Nanobody side chains against a DUF3489 protein

A lone tyrosine, the only aromatic residue in the site, sat on a loop just ahead of an alanine-rich helix. It belonged to the target, a DUF3489 domain-containing protein from Rhodobacterales, possibly represented here by a single domain. The binder was a nanobody.

Target sequence: MTTTKKTECNQADAKATKHTSKPKPYKKARLAAMLSRPRGATQSQLEKALGWQPHSVRAAISQLRKGGADVLLDRSGKTPTYRIDAAA

Starting nanobody: EVQLVESGGGLVQPGGSLRLSCAASGFTESVPLYGWFRQAPGQEREFVALIFRRTGATDYEDSAKGRFTISRDNAKNTVYLQMNSLKPEDTGVYFCAAFSLDPPTDSILEYWGQGTQVTVSS

Predicted starting complex, target first:
Amino acid sequence: MTTTKKTECNQADAKATKHTSKPKPYKKARLAAMLSRPRGATQSQLEKALGWQPHSVRAAISQLRKGGADVLLDRSGKTPTYRIDAAA
Amino acid sequence: EVQLVESGGGLVQPGGSLRLSCAASGFTESVPLYGWFRQAPGQEREFVALIFRRTGATDYEDSAKGRFTISRDNAKNTVYLQMNSLKPEDTGVYFCAAFSLDPPTDSILEYWGQGTQVTVSS
Repeated sequence: MTTTKKTECNQADAKATKHTSKPKPYKKARLAAMLSRPRGATQSQLEKALGWQPHSVRAAISQLRKGGADVLLDRSGKTPTYRIDAAA
Repeated sequence: EVQLVESGGGLVQPGGSLRLSCAASGFTESVPLYGWFRQAPGQEREFVALIFRRTGATDYEDSAKGRFTISRDNAKNTVYLQMNSLKPEDTGVYFCAAFSLDPPTDSILEYWGQGTQVTVSS
């Protein structure tokens, strides 16, 4: 009985080939820039533009508020819209 | 279009401090947001800090909190990064970025400097 055993170690490569769209570091800056637009952005627009889950968008907005950004949630229209007040 | 030039990098011992500057020129009045990013050899570019031009509101990556301070001087069109308590893991090329708005297309425009080297080594 002759058995040839070949050791194949691809675990590092398999891990490296997993779909891993790491959140790009600048996505937080892109969120902040979208909120600075005159028309702001809805929750859904931020999720779609950044590829983020709803809770990630909310967490990033919370962090901006902690840093002093006056992020308003404008409920006057049909869809609530986040906007940074740029009033001078 | 916006041009960014970083300066103030150098070699410093652990625990030391550096102050980076980013001089912005061109059409800067439409830029609501500036940031600092860094890149170590073989690593992806990493967010460090951002600042809103008008209000001065800020946000930081967790590793920078309490050690780094982003600030701006709108009269000089300059953004700063004060780095204190520097560690070897802070070593890298530091880039200034500007995030402008294109109102007709509602697109975000990104402008990057060439970077300044920061090396923290004993």

Every structure and outcome was computed rather than measured, with each effect judged by comparing predicted interfaces. Residues were numbered sequentially along each chain, without an antibody scheme. Each step made one or two swaps in the incumbent, the best design up to that point.

Step 1. L33Y/L101F changed the binder's Leu33 in CDR1, which lay against the target's helical Ala29, Ala32 and Ala33, and Leu101 in CDR3, which touched target Arg37. If both swaps were made, the prediction ran, the nanobody would bind less well. Tyr33 kept the alanine contacts and hydrogen-bonded to the backbone of target Ala29 and Ala33, while Phe101 added target Pro38. However, the pose shifted, and binder Asp106 stopped packing against target Arg37. Accommodating a hydroxyl on this nonpolar patch may have been costly, though either swap could have been responsible.

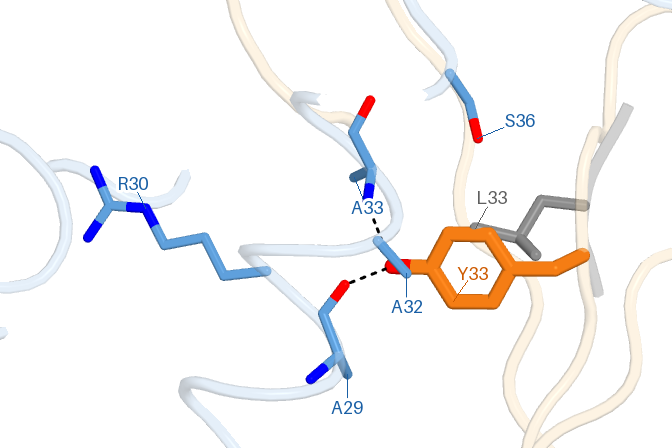
L33Y is shown near target Ala29, Ala32 and Ala33, with the old side chain gray, the new one orange and the target's residues blue. The close-ups each come from a single predicted structure, whose polar contacts are dashed; the text goes by what most predictions agree on, which may be fewer bonds.

Step 2. F52M/D106E replaced Phe52 in CDR2, which nestled among target Ala32, Leu64, Ala69 and Ile84, and Asp106 in CDR3, which formed salt bridges with target Arg37 and Arg39. The pair was entered as a predicted regression from the incumbent. In a shifted pose, Glu106 kept both salt bridges, but Met52 missed Leu64, and new contacts elsewhere did not compensate. A flexible chain may have filled this hydrophobic patch less well than a ring, although its effect was not isolated.

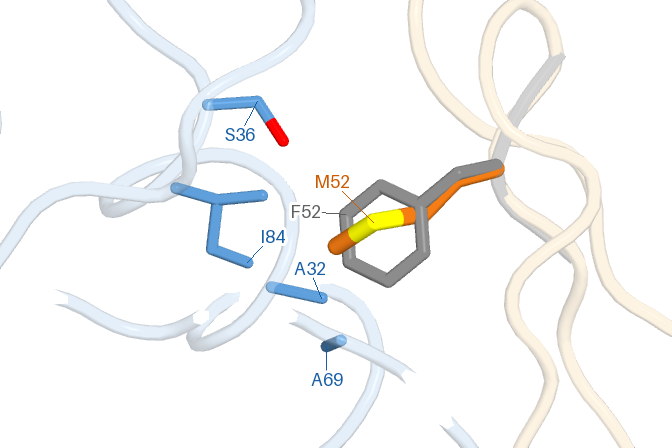
F52M is shown with target Ala32, Ala69 and Ile84, the old binder laid onto the new pose.

Step 3. L50V/A57L altered two CDR2 residues: Leu50, which only grazed target Lys28, Ala29, Ala32 and Leu64, and Ala57, which rested on the target's loop at Gly68 and Ala69. The prediction flagged the pair as probably far looser than the incumbent. No reliable arrangement of the complex emerged, so new contacts could not be read. Leucine was plausibly too large to sit so near the loop's backbone, though valine may also have contributed.

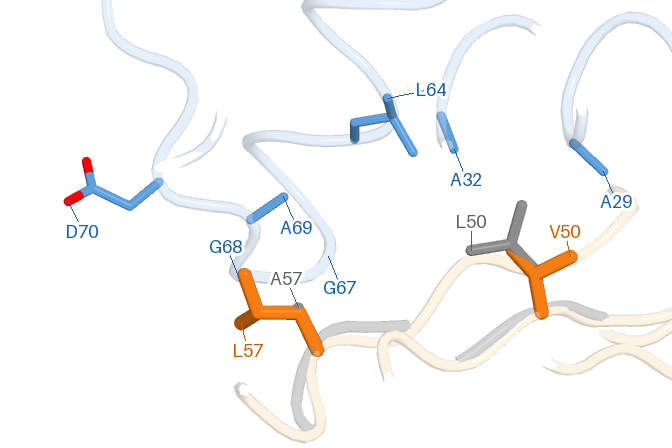
L50V/A57L is laid onto the earlier design's pose, near target Ala32, Leu64, Gly68 and Ala69.

Step 4. F52I/L101Q exchanged the binder's ring on the hydrophobic patch around target Ile84 and its leucine beside target Arg37. With these swaps made, the nanobody was expected to bind worse. The pose moved and Gln101 still met Arg37, but Ile52 retained only Ile84. The shorter, branched side chain apparently could not span the patch, which may explain part of the loss.

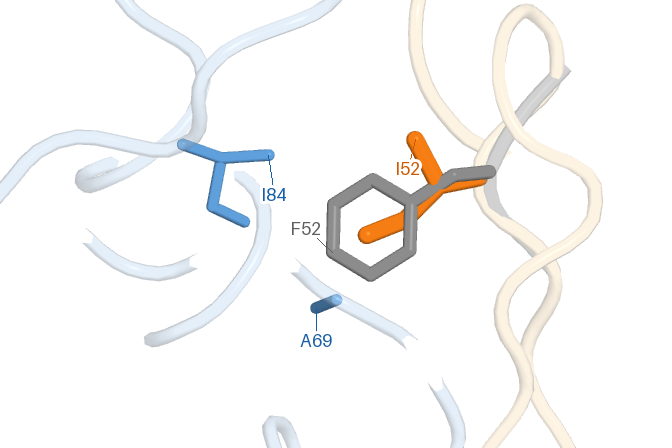
F52I appears beside target Ala69 and Ile84, with the old binder superimposed on the new pose.

Step 5. P104A/S107G changed Pro104 and Ser107 in CDR3, neither of which touched the target consistently. The entry here was essentially no change in predicted binding, and the incumbent stayed. The pose shifted, but neither new residue found a lasting partner. Both swaps would ordinarily loosen a backbone, so this loop seemed to tolerate some added freedom.

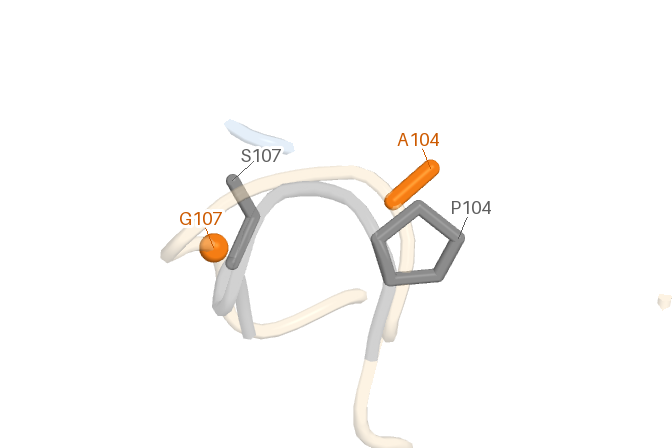
P104A/S107G is shown with the old binder laid onto the new pose and no target residue close enough to draw.

Step 6. P32K replaced Pro32 in CDR1, which leaned on target Ser36. The swap was flagged as probably tighter in the prediction, and this design became the incumbent. Lys32 touched the same serine and formed no salt bridge, so the contacts did not explain the gain. Relief of proline's backbone constraint was one possibility.

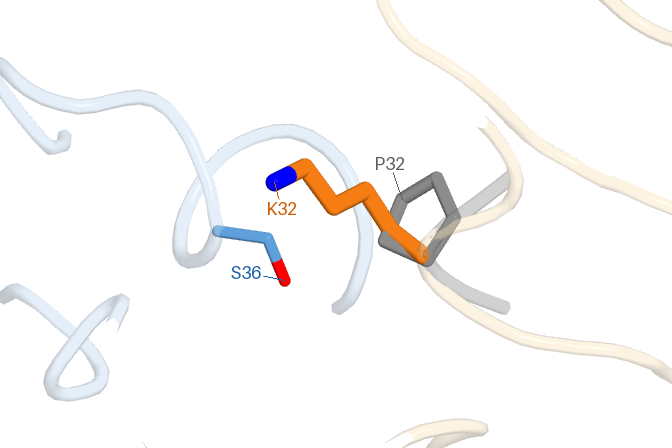
P32K is shown beside target Ser36.

Step 7. F52R/R54G changed the binder's Phe52, on the hydrophobic patch, and its CDR2 neighbor Arg54, which brushed target Ala86. If both were swapped, binding was predicted to be far worse. The variant could not be placed on the target with confidence. Burying a charge among alanine, leucine and isoleucine was a likely penalty, and glycine may also have slackened the loop.

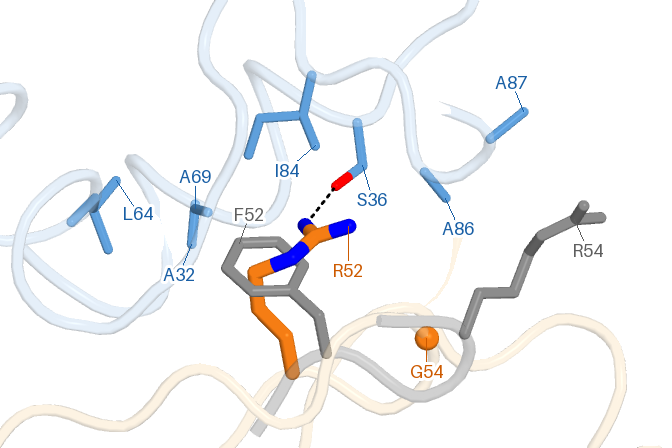
F52R/R54G is shown with target Ala32, Leu64, Ala69, Ile84 and Ala86.

Step 8. F52M/T55H put methionine in place of the same ring and changed Thr55 in CDR2, which had no regular partner on the target. This went down as a computed regression from the incumbent. Met52 held only target Ile84, while His55 reached Ala69 and Ile84. As the pose shifted, binder Phe47 left target Pro25 and binder Asp59 left target Leu64. Methionine had now fared poorly alongside two different swaps, suggesting that the missing ring mattered.

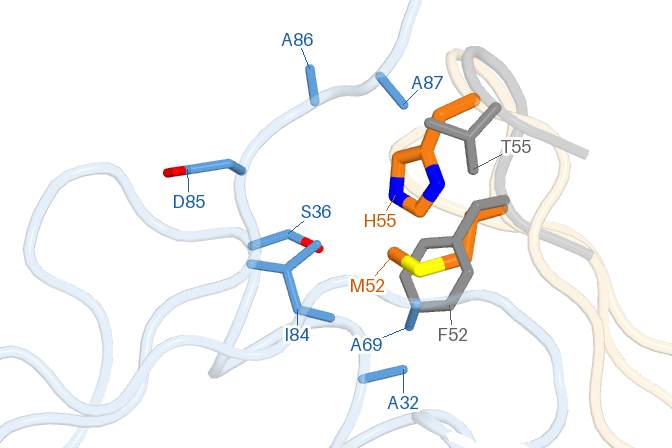
F52M/T55H is shown near target Ala32, Ala69 and Ile84.

Step 9. K32N/D106F replaced the binder's Lys32, against target Ser36, and its Asp106, paired with target Arg37 and Arg39. The prediction marked the variant as probably much looser than the incumbent. It yielded no dependable pose. Phenylalanine could not supply the negative charge that suited those arginines, but the loss of Lys32 may have counted too.

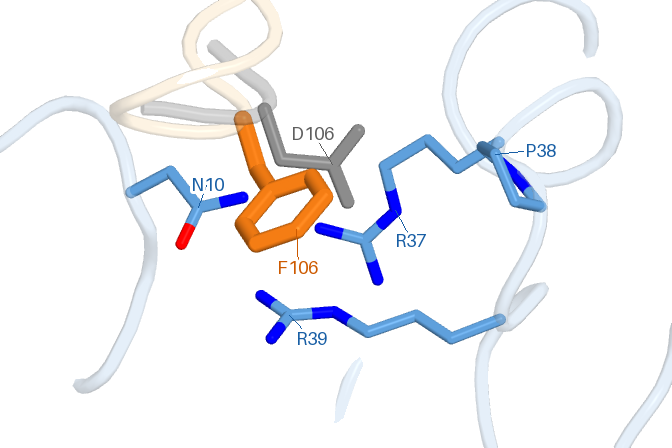
D106F is laid onto the earlier design's pose, beside target Arg37, Pro38 and Arg39.

Step 10. S107E put an acid in place of Ser107 in CDR3, which lacked any persistent target contact. With this swap made, the nanobody was expected to bind about equally well, and the incumbent was retained. Glu107 likewise found no partner, presumably leaving its charge in solvent.

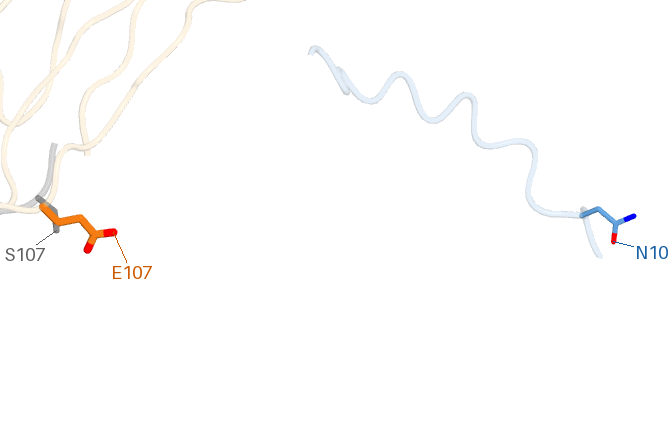
S107E is shown with target Asn10.

Step 11. A57M/I108M changed the binder's Ala57, on target Gly68 and Ala69, and Ile108 in CDR3, against target Ala33 and Met34. The entry was a large predicted regression. No trustworthy pose was obtained. As in step 3, a longer side chain at binder position 57 may have crowded the target's loop, although the accompanying swap again prevented a firm assignment.

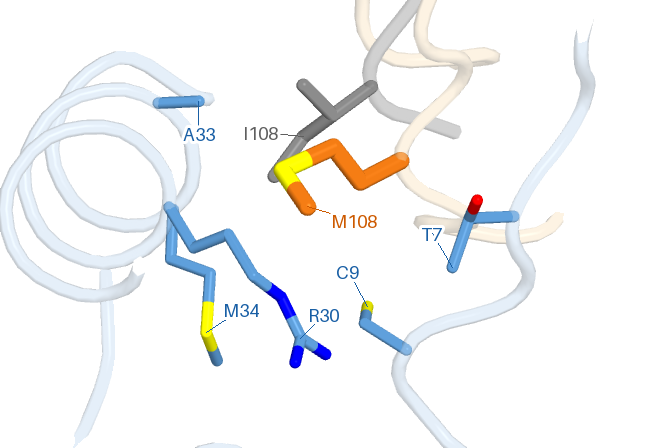
I108M is shown near target Arg30, Ala33 and Met34.

Step 12. L33W alone replaced the binder's leucine lying over target Ala29, Ala32 and Ala33. It was flagged as probably far looser in modelled binding. Trp33 touched target Ala32, Ala33 and Ser36 but no longer Ala29. Binder Phe52 lost target Ala32 and Leu64, and binder Phe99 lost target Ala29, which binder Phe37 picked up. The bulky indole seemed to disrupt its neighbors' packing.

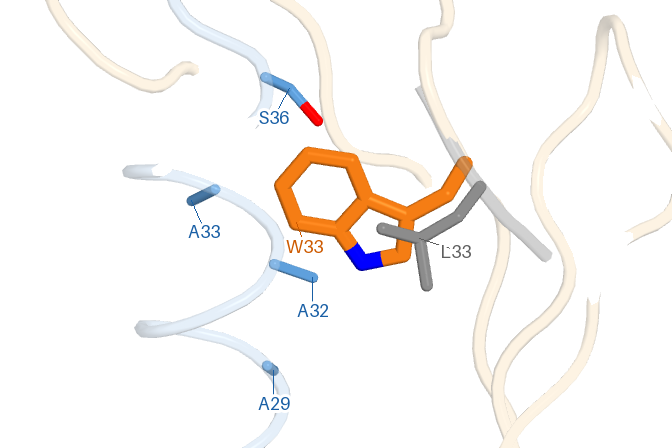
L33W is shown against target Ala29, Ala32, Ala33 and Ser36.

Step 13. A57E changed only the binder's alanine resting on target Gly68 and Ala69. If this swap was made, the nanobody was predicted to bind far worse. Glu57 kept just Gly68, the pose shifted, and binder Phe52 lost target Leu64. The backbone hydrogen bond between binder Thr58 and target Gly67 also disappeared. Together with the leucine and methionine variants, this suggested that close approach to the loop required a small residue.

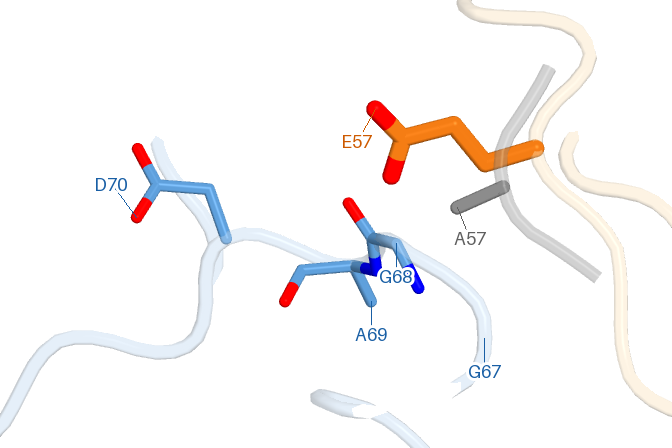
A57E is shown beside target Gly67, Gly68, Ala69 and Asp70.

Step 14. T105I/S107A replaced Thr105 and Ser107, two CDR3 residues without stable contacts to the target. The pair was entered as a predicted improvement and joined Lys32 in the incumbent. Neither new residue engaged the target steadily, and binder Ile108 lost target Met34, so the contacts offered no explanation. An effect on the loop's shape was possible, but neither swap could be credited alone.

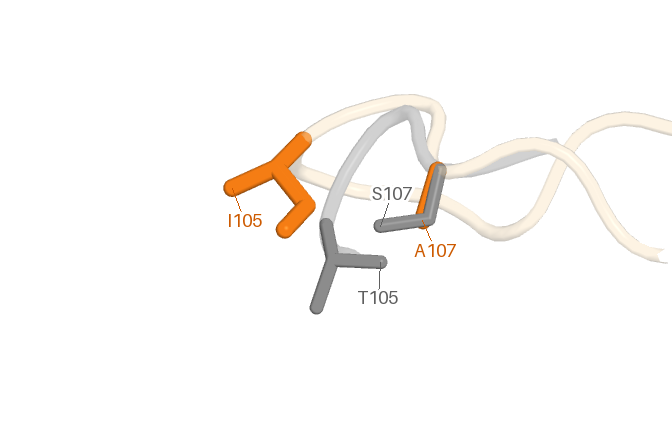
T105I/S107A is shown with the old binder superimposed on the new pose and no target residue within drawing range.

Step 15. L33F/I105T changed the binder's Leu33, on the target's three helical alanines, and returned Ile105, which had no steady partner, to threonine. The prediction flagged the pair as probably tighter, and it became the incumbent. Phe33 kept target Ala29, Ala32 and Ala33, although a shift in pose brought binder Lys65 near the like charge of target Lys28. A flat ring without tyrosine's hydroxyl or tryptophan's bulk plausibly suited those methyl groups, but the reversion's share remained unknown.

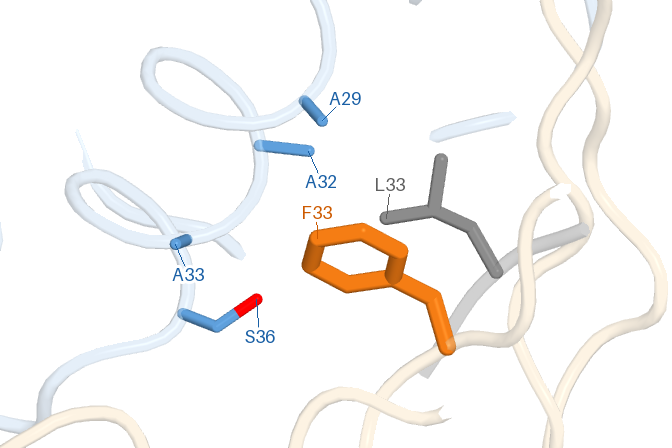
L33F is shown against target Ala29, Ala32, Ala33 and Ser36.

Step 16. L50F enlarged Leu50 in CDR2, which now only skimmed target Lys28, Ala29 and Ala32. With the swap made, binding was expected to be far worse, and the incumbent stood. Phe50 pressed against all three and target Leu64, and the pose shifted. The ring may have acted as a wedge, gaining local contacts at the expense of the overall fit.

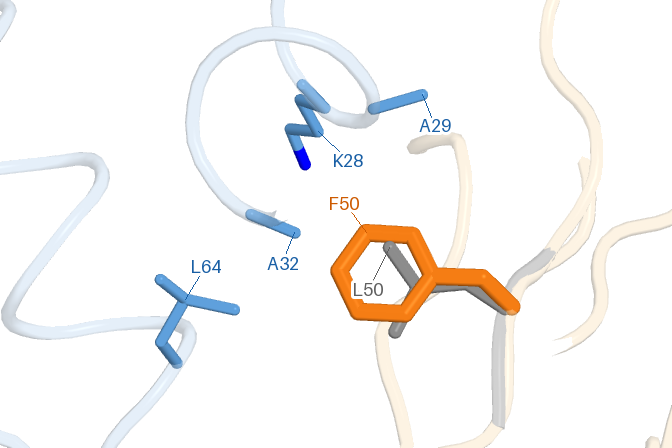
L50F appears with target Lys28, Ala29, Ala32 and Leu64, the old binder laid onto the new pose.

The best design was the one from step 15, which differed from the start by P32K/L33F/S107A. It was predicted to bind far better than the starting nanobody, and its interface was modelled with confidence.

Final nanobody: EVQLVESGGGLVQPGGSLRLSCAASGFTESVKFYGWFRQAPGQEREFVALIFRRTGATDYEDSAKGRFTISRDNAKNTVYLQMNSLKPEDTGVYFCAAFSLDPPTDAILEYWGQGTQVTVSS

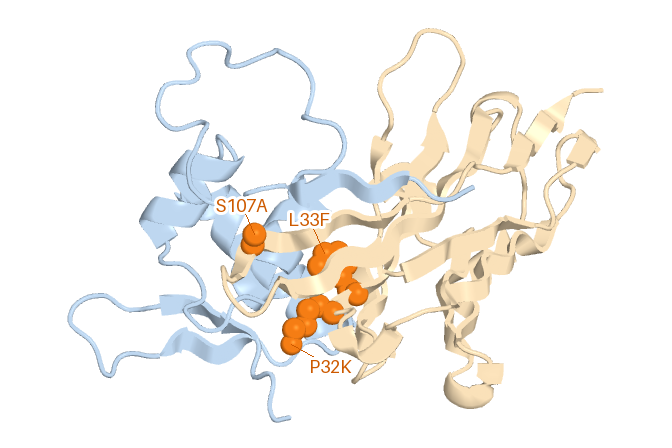
The whole final complex is shown with the target pale blue, the binder pale orange and the side chains that differ from the start as orange spheres.

The predictions favored nonpolar side chains of closely matched size at the center: binder Phe33 over the target's helical alanines, Phe52 across target Ala32 and Ile84, and a moderate Leu50. They also favored a small Ala57 against target Gly68 and Ala69, beside the backbone bond from binder Thr58 to target Gly67. The preferred design carried Lys32 and Ala107 as well, for reasons the contacts left open.

Around this center, the binder's framework rings Phe37 and Phe47 met the target's lone tyrosine, Tyr26, and binder Asp59 formed a salt bridge with target Lys28, though none of these was varied. In CDR3, Leu101 lay against target Arg37 and Pro38, and Ile108 against target Ala33. Binder Asp106 ended beside Pro38 without its earlier salt bridges, leaving the need for its charge uncertain.

The predictions argued against larger or charged residues at binder position 57, tryptophan at 33 and phenylalanine at 50. On the weaker evidence of paired swaps, they also disfavored tyrosine at 33 and every tested replacement of the ring at 52.